The target was a DUF6265 domain-containing protein from Sphingomonadales, possibly a single domain of the full protein.

Target sequence: MHRQYWIASTACMALALPASAQESDLGWLVGKWCTEKSEAARTTTCETWTPIGNGVMRGLGKTLHERYITIDEQMEIRRDGEGFVLHSEPIRQKPTNFFARGVQPAMAVRFENRAHDYPQVVRYWREGDMLMAEISLADGSKPRRWTYRREPVPE

Its site lay across several β-strands and the adjoining loops. Target residues V30, T50, P51 and L60 offered surfaces for packing, among polar groups such as T48, N54 and Q74, the basic K32, R58 and K62, and the acidic E76 and E89.

The starting design was a helical minibinder of 89 residues: MTVEELVEKARELLIEAGVPEEEREEFLELLRKLAREFEEGKITARKLRWLVTVYFWEAIRSSKKGRSIFARMNKYLNKFVKDVEKAKQ

Computed backbone of the complex, before any changes:
């Protein structure tokens, strides 16, 4: 009994988690993410999120039409205490900040601004290989959701 | 740092990232255009940083060294912005 307990406690295994393996807090969001082409609208929506550079993750929302691309939204995420601030600049709309207070769940983040008319909540989370994005009112009503897949990297 | 010096630093990073020549030159032409527009006061430092970092990341995201390359690009871009802002004071 005593020998089995000491062997099982293998405290040395903690050395297998180097600091570099605990990457940026929203590293799971980094990438270029696109929806499936919509046959009804004949468009694809994409979001790109950069790694942190100079304390900022930068985001770009765009819509791919058959013959042209439109930029829909410029975004930035910064650390704010133990949480984050999302700065959103939709094209032709006033910039708005949304706040993710405190520590966020794994592979998920919820930004809120109850003073904004709509949306009041912006959520991102992972489901397997997919990135989910959703906007809504604070009570979860009037949801609009995007399901993204990671765009293949050039070979 | 001049526009052309920034462009050449970015070229070196894109080569290190293994970005094919056609994609490299496409990004570099965009970078040169945006950097000159910033020097001319046609766009803000914020817009320059936002566009350059997003499109640079899109070009290099497949590289195993992508994050370190991205960090170095941000360093060059910061120096360029600071140099231009000082020249206008």
């Amino acid at each position: 009994m005593h020998r089995q307990y000491w062997i099982a406690s293998t405290a040395c295994m903690a050395l297998a988690l180097p600091a570099s393996a605990q990457e940026s807090d929203l590293g799971w969001l980094v990438g270029k993410w696109c929806t499936e082409k919509s046959e009804a609208a004949r468009t694809t929506t994409c979001e790109t999120w950069t790694p942190i550079g100079n304390g900022v993750m930068r985001g770009l929302g765009k819509t791919l039409h058959e013959r042209y691309i439109t930029i829909d939204e410029q975004m930035e995420i910064r650390r704010d205490g133990e949480g984050f601030v999302l700065h959103s600049e939709p094209i032709r709309q006033k910039p708005t900040n949304f706040f993710a207070r405190g520590v966020q769940p794994a592979m998920a983040v919820r930004f809120e601004n109850r003073a904004h008319d709509y949306p009041q909540v912006v959520r991102y989370w992972r489901e397997g290989d997919m990135l989910m994005a959703e906007i809504s009112l604070a009570d979860g009503s009037k949801p609009r959701r995007w399901t993204y897949r990671r765009e293949p990297v050039p070979e | 740092m001049t526009v052309e010096e920034l462009v050449e630093k970015a070229r070196e990073l894109l080569i290190e990232a293994g970005v094919p020549e056609e994609e490299r030159e496409e990004f570099l032409e965009l970078l040169r255009k945006l950097a000159r527009e910033f020097e001319e006061g046609k766009i803000t430092a914020r817009k320059l940083r936002w566009l350059v970092t997003v499109y640079f990341w899109e070009a290099i995201r497949s590289s195993k060294k992508g994050r370190s390359i991205f960090a170095r690009m941000n360093k060059y871009l910061n120096k360029f912005v600071k140099d231009v802002e000082k020249a206008k004071q």

All structures and binding outcomes described here were computational predictions, not measurements. Each variant was made by editing the parent sequence, meaning the best binder up to that point, and was compared with it.

The first variant, R46W+E58R, changed two residues of binder helix 3. R46 had formed salt bridges with target E76 and E89 and a hydrogen bond to H87, while binder E58 had paired with target K32 and K62 and hydrogen-bonded to T48. In the presence of these edits, predicted binding appeared greatly diminished, and the parent sequence was kept. No reliable pose emerged. Both edits removed a complementary charge, so either could have been responsible.

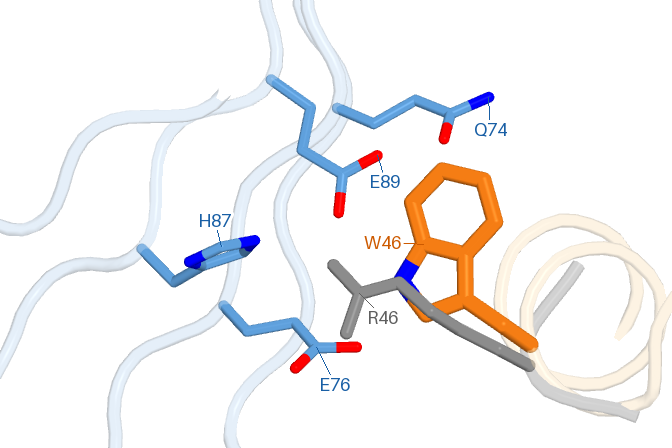
R46W, laid onto the parent's pose near target Q74, E76, H87 and E89, with the old side chain gray, the new one orange and target residues blue. The close-ups each come from a single predicted structure, whose polar contacts are dashed; some don't hold up in repeat predictions, and the text doesn't count them.

E58R+N78E combined the same charge reversal beside the target's lysines with an edit in helix 4, where N78 had hydrogen-bonded to target N54. With this pair, the modelled association seemed to deteriorate sharply. The binder again could not be placed with confidence. The shared edit suggested repulsion between arginine and the lysines, although it was never tested alone.

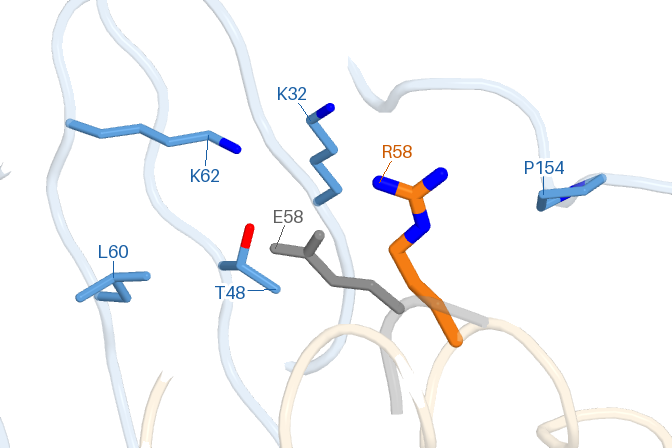
E58R beside target K32, T48, L60 and K62.

R61S+R67L replaced two arginines. R61, in helix 3, had lain against target K32, paired with E151 and hydrogen-bonded to the backbone of P152; binder R67, in helix 4, had paired with target E23. Against the parent sequence, predicted binding was stronger, and both edits were carried forward. S61 only grazed target K32, which also lost its salt bridge to binder E58. However, L67 packed against target P51, and binder W50 gained a hydrogen bond to the backbone of target M75. Nonpolar contact with the proline ring may have been worth more than the lost ion pairs, but neither edit could be credited separately.

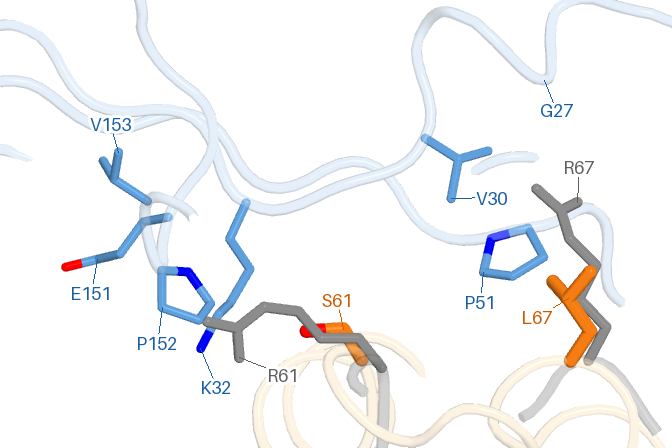
R61S+R67L with target residues including K32, P51, E151 and P152.

Y55E+L67D put acids in place of Y55, which had rested on target L60 from helix 3, and the leucine against target P51. The model suggested that these edits severely hindered recognition of the target. E55 gained a salt bridge to target K62, but D67 scarcely reached P51, and binder W50 lost its packing against target L60. Carboxylates are costly to strip of water beside nonpolar groups, and the new ion pair probably could not repay the lost packing.

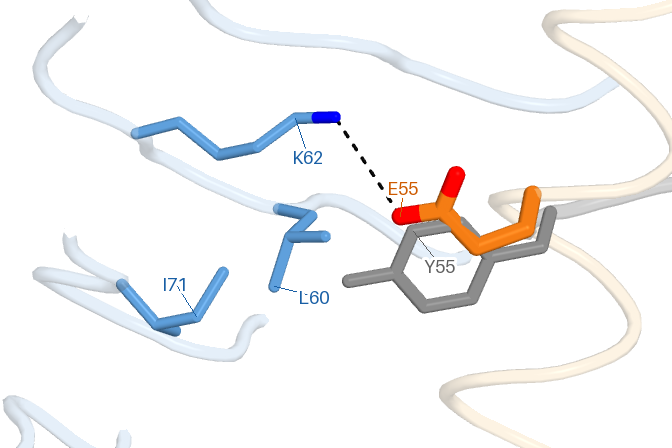
Y55E beside target L60, K62 and I71.

R49Q+F70L altered R49 of helix 3, which had lightly brushed target N54 and R58, and F70 of helix 4, which had packed against target T50 and P51. In the presence of both edits, computed binding appeared much diminished. No dependable pose was found. The phenylalanine had made the more substantial contact, so loss of its ring seemed the likelier cause.

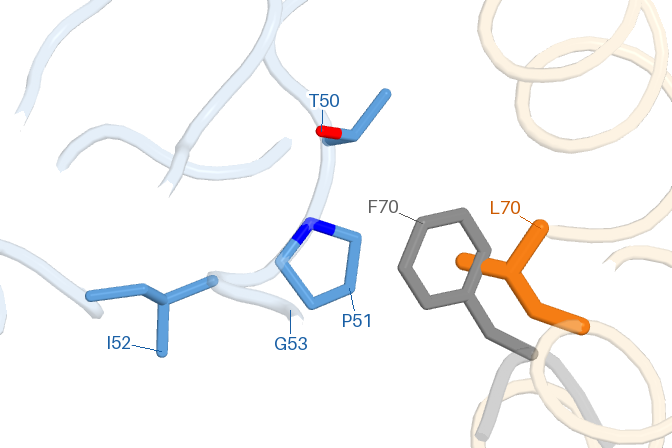
F70L beside target T50, P51, I52 and G53.

R49H changed only the arginine at the fringe of target N54 and R58. With this edit, the predicted association seemed to improve, and H49 entered the parent sequence. Histidine made the same marginal contacts, so these did not explain the gain. One possibility was that a mostly neutral side chain eased repulsion from target R58.

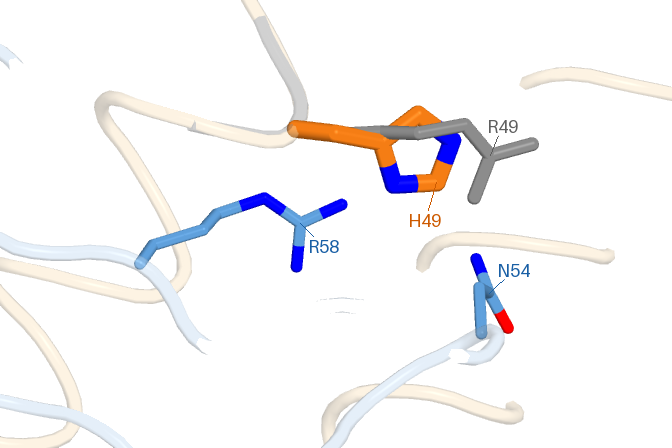
R49H near target N54 and R58.

R46S shortened the side chain that had bridged to target E76 and E89. Compared with the parent sequence, this variant was predicted to be about equivalent, and it was not adopted. S46 kept only a faint contact with target E76, while binder N74 gained a hydrogen bond to target N54. The arginine's salt bridges apparently contributed little net benefit, as is common when water competes for the charges, or else the new bond offset their loss.

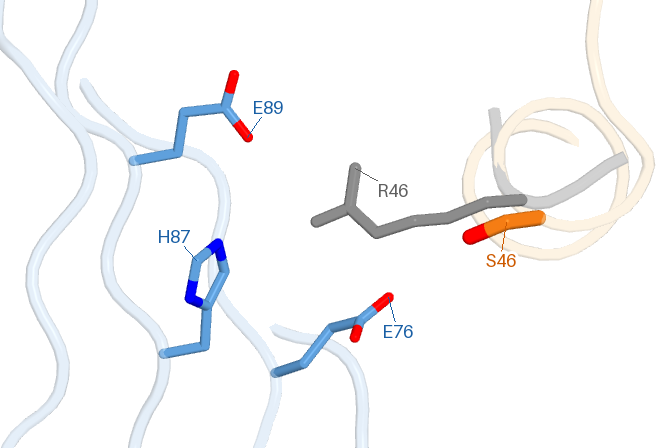
R46S near target E76, H87 and E89.

E23Y+S61Q changed a helix 2 residue with no persistent target contact, together with the serine that had grazed target K32. The model suggested that the pair hindered recognition, and it was set aside. Q61 hydrogen-bonded to the backbone of target K32, binder E58 regained its salt bridge to that lysine, and binder W50 and V54 also added contacts. These gains left the decline unexplained.

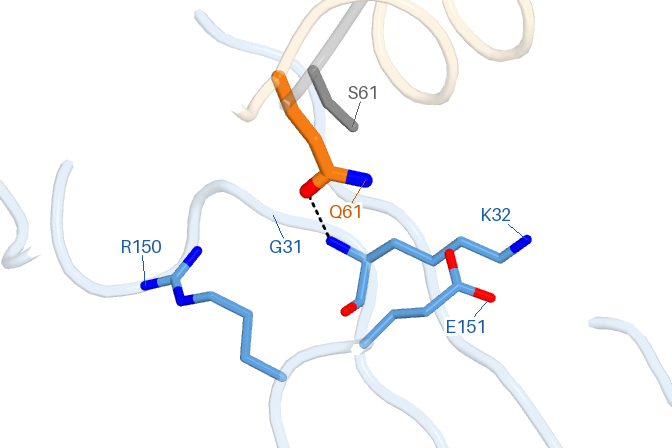
S61Q near target G31, K32, R150 and E151.

Y55W+F70W enlarged two aromatic residues, the first of which had lain on target L60 and the second on T50 and P51. In the presence of the two tryptophans, predicted binding appeared greatly diminished. W70 still met target T50 and P51, but W55 made no lasting contact, and binder W50 lost its packing against target E76. The larger rings may have fitted poorly at either position.

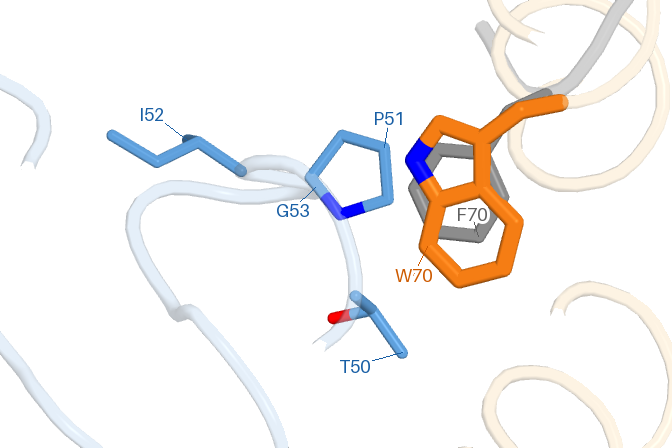
F70W beside target T50, P51, I52 and G53.

E58H+F70W joined the same enlargement over target T50 and P51 to replacement of the glutamate that had lain against target K32, hydrogen-bonded to T48 and paired with K62. With these edits, the computed association seemed to deteriorate severely. The model gave no trustworthy arrangement of the complex. Histidine could not supply a negative charge for the lysine, and the bulk of tryptophan may have added to the cost.

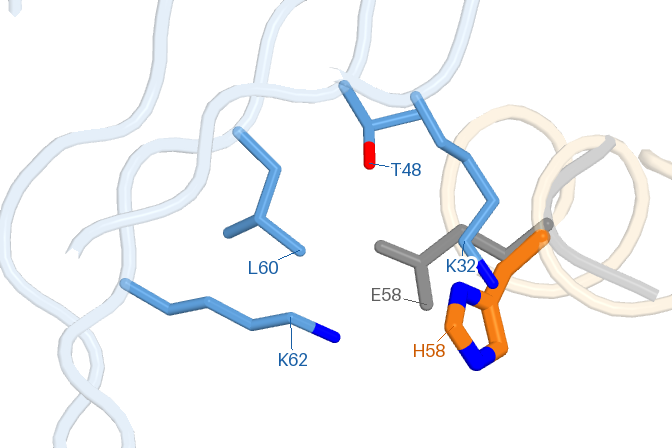
E58H, laid onto the parent's pose near target K32, T48, L60 and K62.

P20R+F70G changed a binder loop proline that had no regular contact with the target and removed the ring that had covered target T50 and P51. Relative to the parent sequence, predicted binding was far weaker. The binder's placement was uncertain. Glycine offers no side chain for packing and tends to destabilize helices, although an effect of the loop edit on the fold could not be excluded.

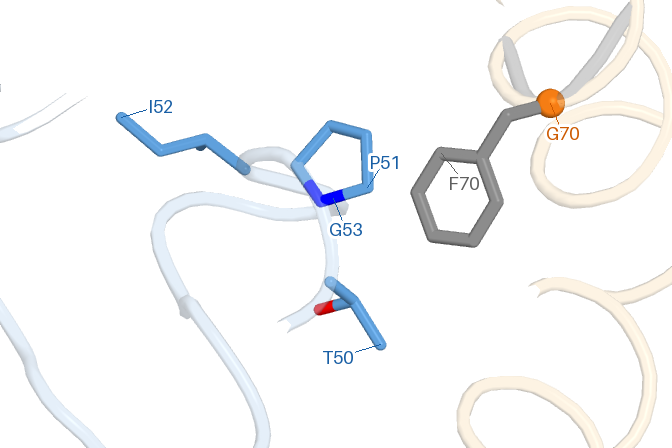
F70G, laid onto the parent's pose near target T50, P51, I52 and G53.

F70N+N78D edited two helix 4 residues facing one target loop: the ring on T50 and P51, and the amide bonded to N54. The model suggested that these edits strongly hindered recognition. D78 preserved the hydrogen bond to target N54, whereas N70 touched P51 but no longer packed against T50. A small polar amide was probably a poor substitute for the phenyl ring, though the added charge may also have mattered.

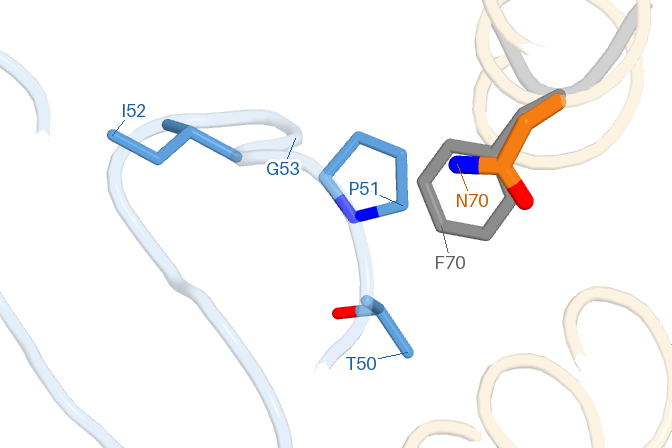
F70N beside target T50, P51, I52 and G53.

R46L+E58K replaced the arginine paired with target E76 and E89 and the glutamate held by target T48 and K62. In the presence of this pair, modelled binding appeared far diminished. No credible pose resulted. Since serine had been tolerated at binder position 46, suspicion fell mainly on the new lysine, which would have faced the target's own lysines.

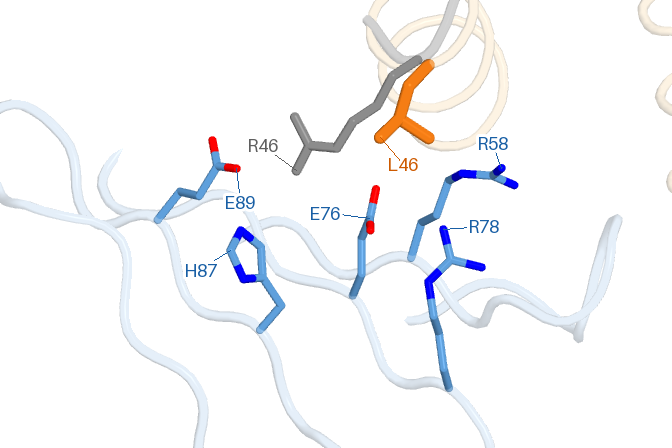
R46L, laid onto the parent's pose near target R58, E76, R78, H87 and E89.

K47R+L67V made two conservative edits, at a helix 3 lysine that had just reached target Q74 and at the leucine on target P51. With them, the predicted association seemed to improve, and both were carried forward. R47 hydrogen-bonded to target Q74 and binder N74 to target N54, while V67 retained only slight contact with P51. The longer reach of arginine plausibly helped, but the edits were not separated. Close packing at binder position 67 was apparently dispensable.

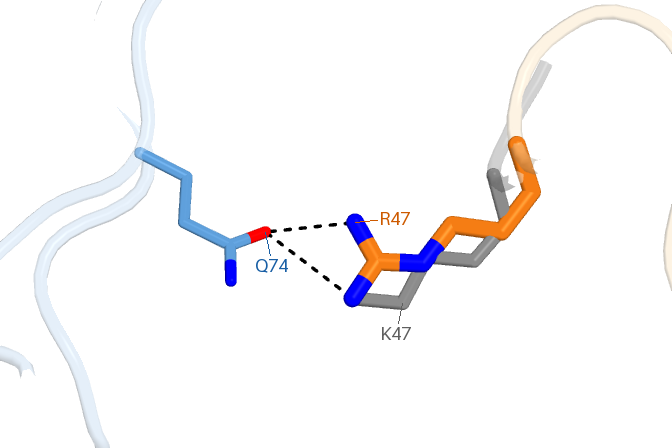
K47R beside target Q74.

R46N+E58W replaced R46, by then paired with target E76 but also near the like charge of R78, and E58, still bonded to target T48 and K62. Against the parent sequence, binding was predicted to be far weaker. N46 made only glancing contacts. W58 lay against target K32, T48 and K62 and formed a backbone hydrogen bond to K32, but this added packing seemingly could not replace the carboxylate's interactions.

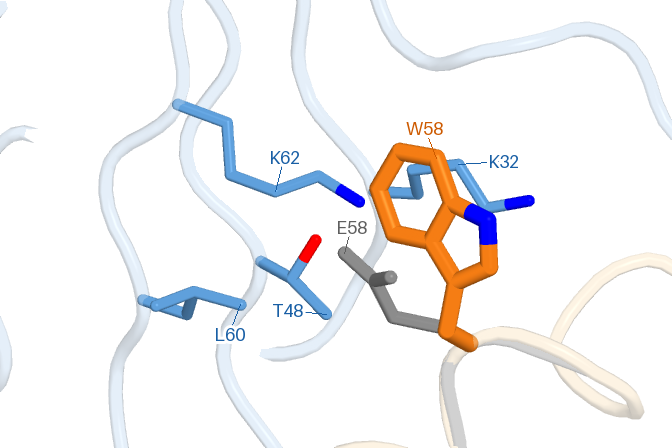
E58W beside target K32, T48, L60 and K62.

The best design overall differed from the start by K47R+R49H+R61S+R67V. It was predicted to bind far better than the starting design, with a confidently modelled interface.

Final sequence: MTVEELVEKARELLIEAGVPEEEREEFLELLRKLAREFEEGKITARRLHWLVTVYFWEAISSSKKGVSIFARMNKYLNKFVKDVEKAKQ

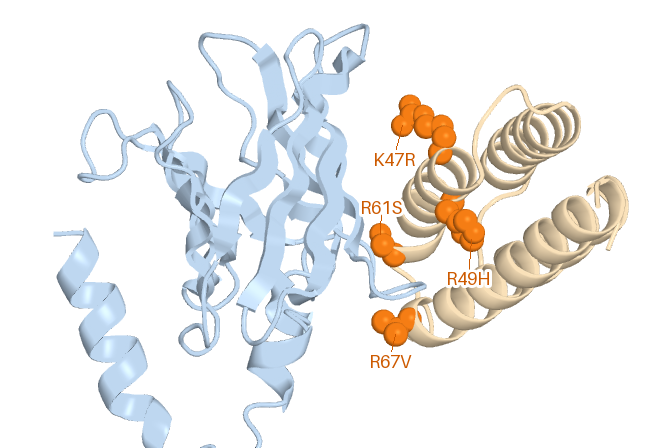
The whole final complex, with the target pale blue, the binder pale orange and the side chains that differ from the start as orange spheres.

The predictions favored an interface carried by binder helices 3 and 4. In helix 3, W50, V54 and Y55 gathered around target L60, and W57 covered target V30, G31, T50 and P51. Both tryptophans also hydrogen-bonded to the target backbone, although neither they nor V54 were ever edited. The clearest preferences were for glutamate at binder position 58, facing target T48 and K62, and phenylalanine at 70, over target T50 and P51. Every variant that changed either fared far worse, though always with a second edit present.

Around this core, the predictions favored histidine over arginine at binder position 49 and, as parts of paired edits, arginine at 47, a small serine at 61 and an aliphatic residue at 67. Binder N74 and N78 supplied hydrogen bonds to target N54, and position 46 tolerated serine. The changes to avoid, on this evidence, were basic or aromatic residues at 58, smaller or bulkier replacements at 70, and, less certainly, glutamate or tryptophan at 55 and an acid at 67.